The target was an SRPBCC family protein from bacteria.

Target sequence: MRIRRRVSIEAAPETVWDVITDLRRASEWAPGFDDYPFISPDWPQQGSKATWRYHAGPLSFDFDLTITESLRGEALQITNRSLFGQGLEVYSFTNSGGITTVWYDGSDQPNEARLIEMMDRTMAGLKTYCERRAKEGSA

Starting minibinder sequence: NILSGMTKEEIEELYEKVKKELRRQIERMGKLINKLGASSEVRSEFASAVFNVIDAVTEIFEEALAEK

Computed backbone of the complex, before any changes:
Amino acid sequence: MRIRRRVSIEAAPETVWDVITDLRRASEWAPGFDDYPFISPDWPQQGSKATWRYHAGPLSFDFDLTITESLRGEALQITNRSLFGQGLEVYSFTNSGGITTVWYDGSDQPNEARLIEMMDRTMAGLKTYCERRAKEGSA
Amino acid sequence: NILSGMTKEEIEELYEKVKKELRRQIERMGKLINKLGASSEVRSEFASAVFNVIDAVTEIFEEALAEK
Repeated sequence: MRIRRRVSIEAAPETVWDVITDLRRASEWAPGFDDYPFISPDWPQQGSKATWRYHAGPLSFDFDLTITESLRGEALQITNRSLFGQGLEVYSFTNSGGITTVWYDGSDQPNEARLIEMMDRTMAGLKTYCERRAKEGSA
Repeated sequence: NILSGMTKEEIEELYEKVKKELRRQIERMGKLINKLGASSEVRSEFASAVFNVIDAVTEIFEEALAEK
């Protein structure tokens, strides 16, 4: 399944990129991103790896993540691999007038309603969290 | 239903066994689908079926446990 989403955020693109890649704090803004049994020490550098454990009620499924492109504030590409196959997640960032637009393009993603709903909540949470951080940093 | 005649402890024990068997079968099928080089459409249908089955089993057991 292909998933495309867009969100506009009143924050610097580097701030938004840093929030997306800080997996240890992801649960503060992204529901369901609270279990990472592995994050390599070089995350989020290109080639670095992490494992996300998704909990579907009483069962769990591991998604193995590899960063394939890492340009702070500009681009982030991640492959994910699981029992459901391999997918590609592409984040791109444009900034105009202090507003960063984040473009998410996910190909070959699992067609699972809860994962899709989590993505929508995640994009909304990203906006709120980044805008709060930007205001606190300038106040 | 059949779970209503069981104690809470019996239902919990059965639930653990069912969860273990579900994980085993899901892993077996996922590995087979990967080995066969299945299309992204087939993989999406597999994912949908897996999560639908998990939801159905969870509802059955959680409802039964709530009645105890």

All structures and binding effects described here were computed, not measured.

In the first round, K19A+R23Q+A47S left the binder with stronger predicted binding. On the binder's first helix, A19 kept the lysine's contact with target P58, while Q23 settled against target L59, which the arginine had only grazed, and hydrogen-bonded to the backbone of S60. On the second helix, S47 retained contact with target F84, reached P110 and hydrogen-bonded to the backbone of N111. Neutral polar groups may suit these backbone sites, but no single mutation could be credited. This design became the baseline.

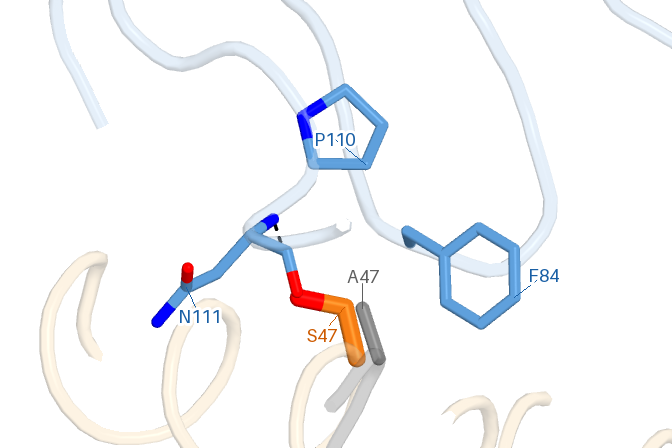
A47S near target F84, P110 and N111, with the old side chain in gray, the new one in orange and target residues in blue. Here and below, any dashes link polar atoms that lie close in one sampled model; some don't hold up in repeat predictions, and the text doesn't count them.

R43N was expected to strengthen the complex. The arginine, on the second helix, had rested against target G85, whereas the asparagine lay against F84. Binder N34 also gained a hydrogen bond to the backbone of target L83. The shorter, uncharged side chain probably let the binder fit this loop more closely, and the mutation was carried forward.

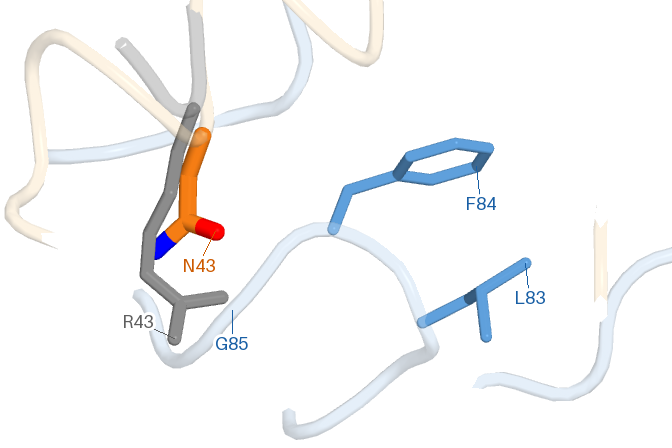
R43N with target L83, F84 and G85.

For S48N+V50A+E67K, the prediction was much weaker binding. Binder position 48 lost most of its contact with target N111, and position 67 had no lasting target contact as either residue. Trimming V50 to alanine largely removed its contact with target F84, while binder F51 and I54 both lost target A56. Thinner hydrophobic packing was a plausible cause, and the baseline stood.

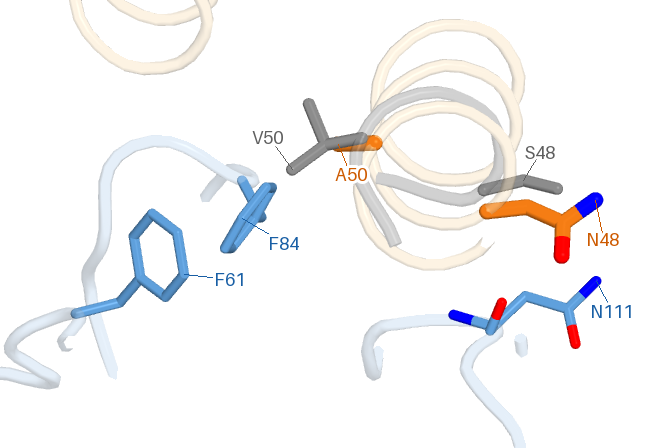
S48N and V50A with target F61, F84 and N111.

The S44E+F46I+F51V variant was modelled as a far weaker binder than the baseline. Binder F51 had spanned target Y54, A56, F61, F84 and E112; valine gave up Y54, A56 and F61, though it reached N111. I46 lost the phenylalanine's contacts with target L83 and F84, E44 brought a negative charge near target D108, and the binder shifted position. Both the loss of aromatic surface and charge repulsion could have contributed. The variant was dropped.

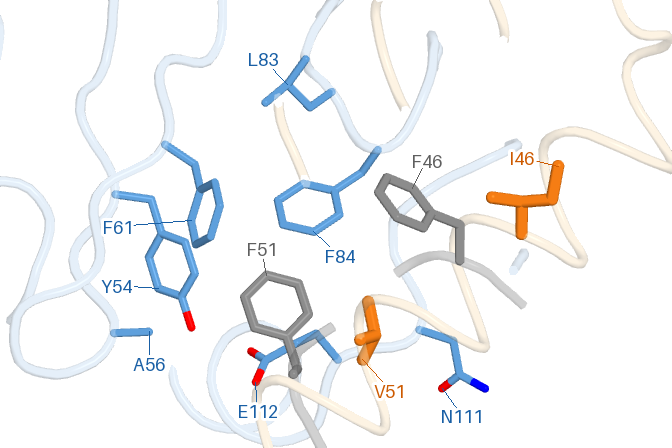
F51V and F46I with target Y54, A56, F61, L83, F84, N111 and E112.

For S48E+F51L+T58E, binding was expected to fall far below the baseline's. L51 only skimmed target Y54 and A56, suggesting that a branched aliphatic group could not replace the broad face of the ring. E48 lost the serine's contact with target N111, and binder position 58 stayed marginal, brushing target G57 instead of P58. None of these mutations was kept.

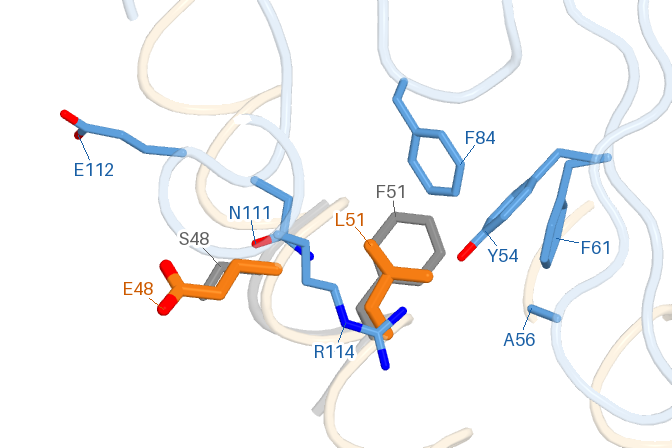
F51L and S48E with target Y54, A56, F61, F84, N111, E112 and R114.

The E27D+N34Q+S48N change seemed to help predicted binding. On the first helix, Q34 preserved the hydrogen bond to the backbone of target L83 and, being one methylene longer, also lay against that residue. Binder position 27 still just brushed L83, and position 48 still met target N111. Elsewhere, binder S40 formed a hydrogen bond to target D108 and V50 made contact with F61, although F46 lost L83. The combination became the new baseline, and showed that S48N, part of an earlier loss, could be accommodated.

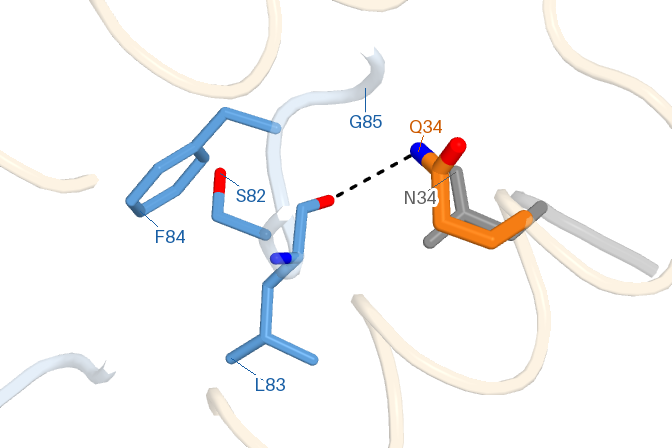
N34Q with target S82, L83, F84 and G85.

S47A left predicted binding about the same. Alanine kept contact with target F84 and reached E112, but gave up P110 and the hydrogen bond to the backbone of N111. Binder S44 bonded to that backbone instead, which may have compensated. The hydroxyl at position 47 thus appeared dispensable, though the baseline retained it.

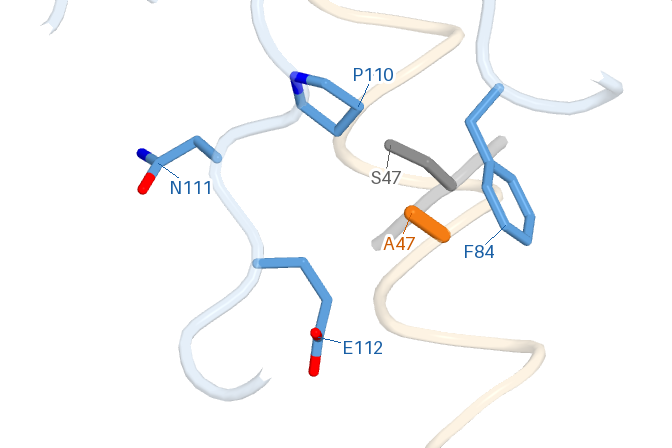
S47A with target F84, P110, N111 and E112.

Y15F+Q23H+F51Y was expected to weaken the complex greatly. The contacts did little to explain this. Binder F15 still met target P58, H23 kept the glutamine's interactions and added target F61, and Y51 had the same neighbors as the phenylalanine. Binder Q34 did lose its packing against target L83. Placing a tyrosine hydroxyl in a largely nonpolar site might have been costly, but that idea was not tested alone. The baseline was unchanged.

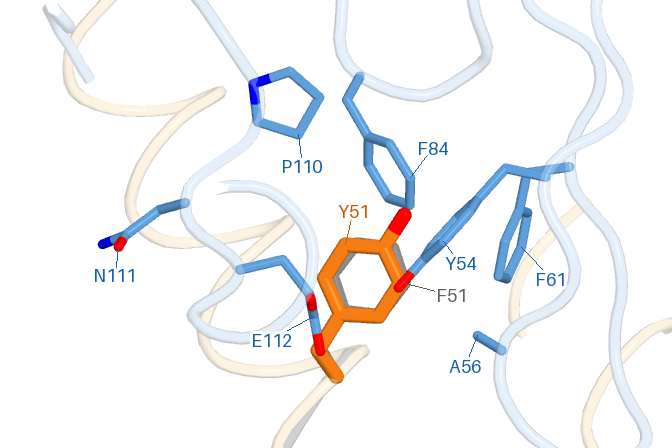
F51Y with target Y54, A56, F61, F84, P110, N111 and E112.

For Y15R+L22V+G30V, the computed verdict was far worse. In the baseline, these first-helix residues had met target P58, grazed L59 and grazed L83, respectively. The variant could not be placed reliably on the target, so its contacts were unknown. It exchanged a ring for a positive charge and added β-branched valines, which are relatively poor helix formers, and either could have mattered. It was discarded.

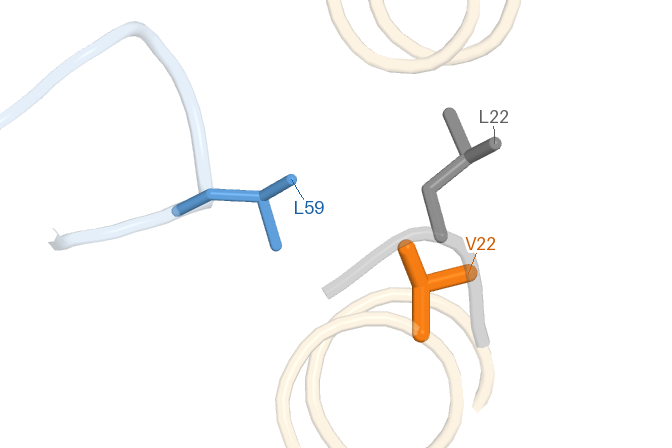
L22V with target L59.

The G30Q variant was predicted to bind much more weakly than the baseline. Glutamine made fuller contact with target L83 than glycine had, but binder Q34, one helical turn away, lost both its packing and its hydrogen bond there. The bond between binder S40 and target D108 also disappeared. Glycine probably left room for the target loop to approach, so the added contact cost more than it supplied. G30 stayed.

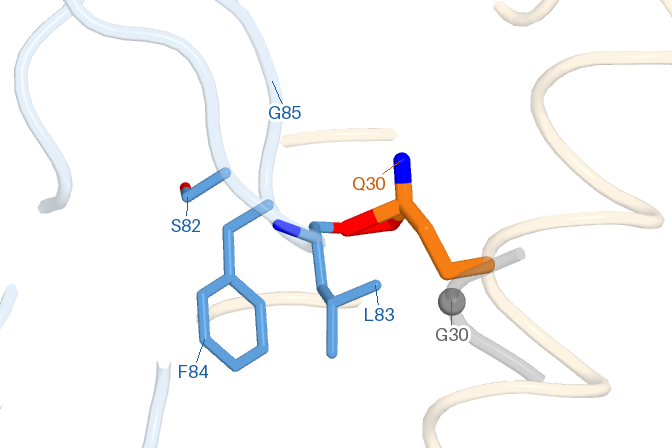
G30Q with target S82, L83, F84 and G85.

For A19K+S47A+N48S, binding was expected to be weaker than the baseline's. Each mutation restored a starting residue. Binder K19 still met target P58, A47 kept only F84, and S48 merely brushed N111 and E112. Binder I26 lost target F61, and S40 lost D108. Since S47A alone had been neutral, the cost presumably came from position 19, position 48 or the combination. The reversions were rejected.

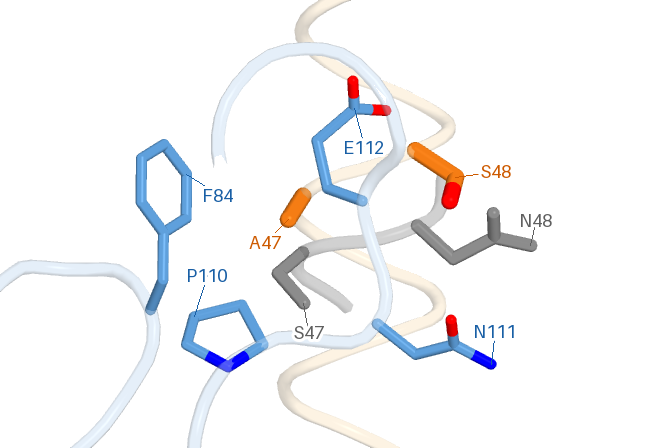
S47A and N48S with target F84, P110, N111 and E112.

The V50Y change seemed to hurt badly in the prediction. Valine had touched both target F61 and F84, whereas tyrosine reached only F84. Neighboring contacts suffered too, with binder F46 losing target F84 and S47 losing P110. The large ring was probably too bulky for a space that valine filled neatly, and V50 was retained.

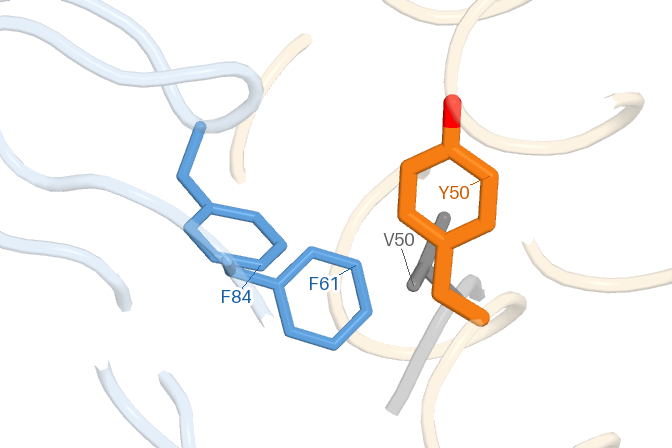
V50Y with target F61 and F84.

S47D left the binder with far weaker predicted binding. Serine had sat against target F84 and P110 while bonding to the backbone of N111; with aspartate, no reliable binding arrangement emerged. Because alanine and serine were both tolerated, the likely problem was a larger, charged group in a confined site near an aromatic ring and the acidic target residue E112. The baseline kept its serine.

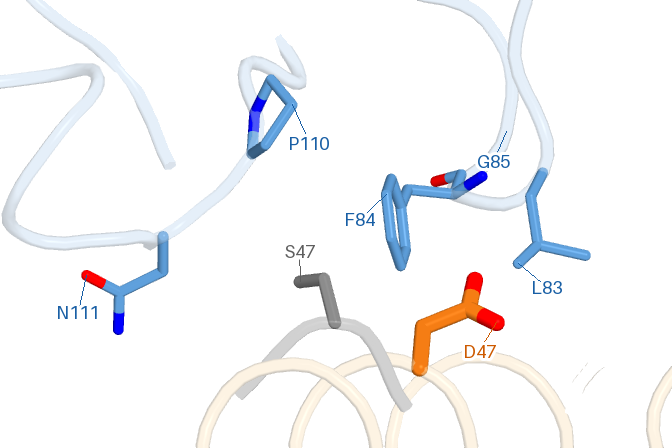
S47D with target L83, F84, G85, P110 and N111.

A19D was expected to weaken the complex. Aspartate kept the contact with target P58 and added L59, but both are nonpolar and offer a carboxylate little in return for the water it must shed. That penalty may have outweighed the extra contact, and alanine remained.

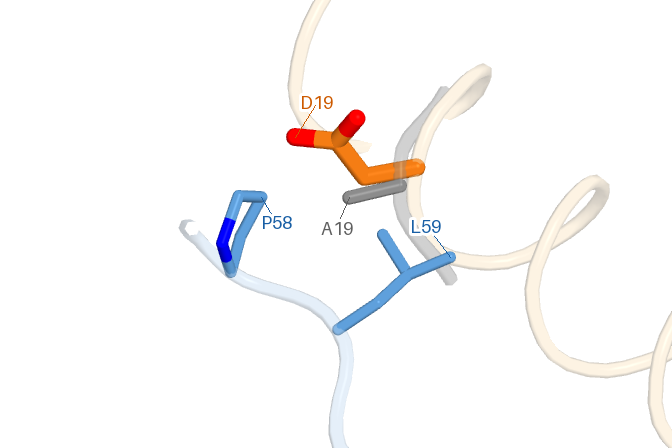
A19D with target P58 and L59.

For A19L+V50A+F51H, the computed result was worse. Binder L19 reached target L59 as well as P58, although Y15 lost P58. A50 lost target F61 and scarcely met F84. H51 hydrogen-bonded to target Y54 and reached R114, but no longer touched A56 or F61. The new polar interactions apparently did not repay the lost hydrophobic packing, and the variant was set aside.

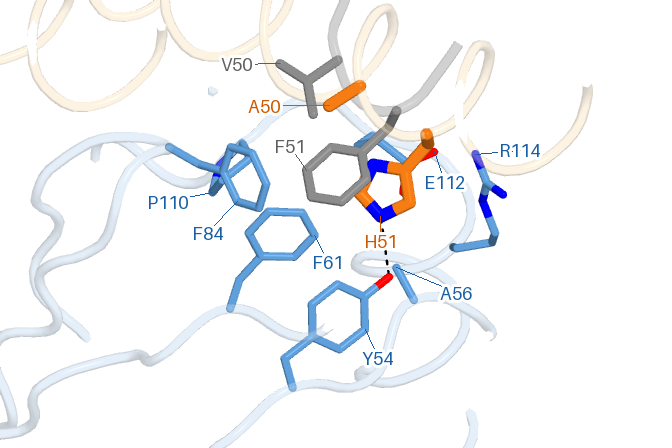
F51H and V50A with target Y54, A56, F61, F84, P110, E112 and R114.

The L22V+S44R+V50A variant was modelled as a weaker binder than the baseline. Binder V22 sat more fully against target L59 than the leucine had, while R44 lost the serine's faint contact with N111. A50 again lost target F61 and most of its contact with F84, and binder F51 lost A56. Every variant containing V50A had fared worse, which implicated that mutation without isolating it. The baseline held.

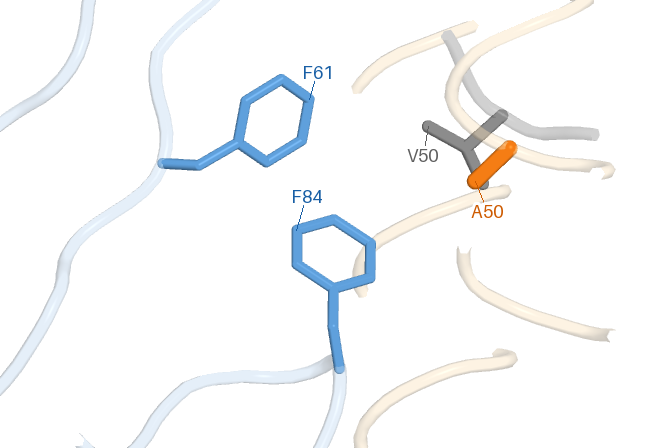
V50A with target F61 and F84.

The best design overall was therefore the baseline from the sixth round, carrying K19A+R23Q+E27D+N34Q+R43N+A47S+S48N. It was predicted to bind far better than the starting design, with a confidently modelled interface.

Final sequence: NILSGMTKEEIEELYEKVAKELQRQIDRMGKLIQKLGASSEVNSEFSNAVFNVIDAVTEIFEEALAEK

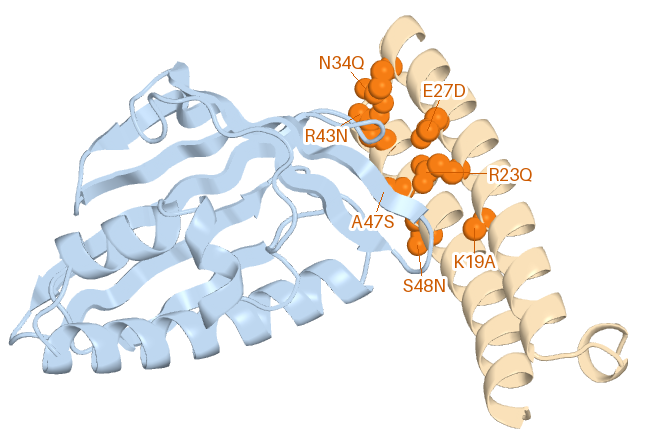
The final complex, with the target in pale blue, the binder in pale orange and side chains that differ from the start as orange spheres.

The predictions favored a closely fitted hydrophobic center, with binder I26, F46, V50, F51 and I54 covering the surface around target F61 and F84. Position 51 did best as phenylalanine: variants with valine, leucine, tyrosine or histidine all lost ground, though always alongside other mutations. Position 50 suited a medium-sized nonpolar side chain, since tyrosine appeared too large and alanine probably too small. Position 47 needed a small, uncharged residue, either serine or alanine, and position 30 favored glycine over glutamine. Binder Y15 and A19 covered target P58.

Around this center, the predictions favored neutral polar side chains. Binder Q23 and Q34 reached the target backbone at S60 and L83, S40 bonded to D108, and N43 and N48 rested against F84 and N111. Among these, only N43 was shown to improve predicted binding on its own. The changes to avoid were aspartate at binder positions 19 and 47, added bulk at 30 and 50 and, less certainly, negative charge near target D108. A new contact was no guarantee of stronger predicted binding when it displaced existing ones or set a charge against a nonpolar surface.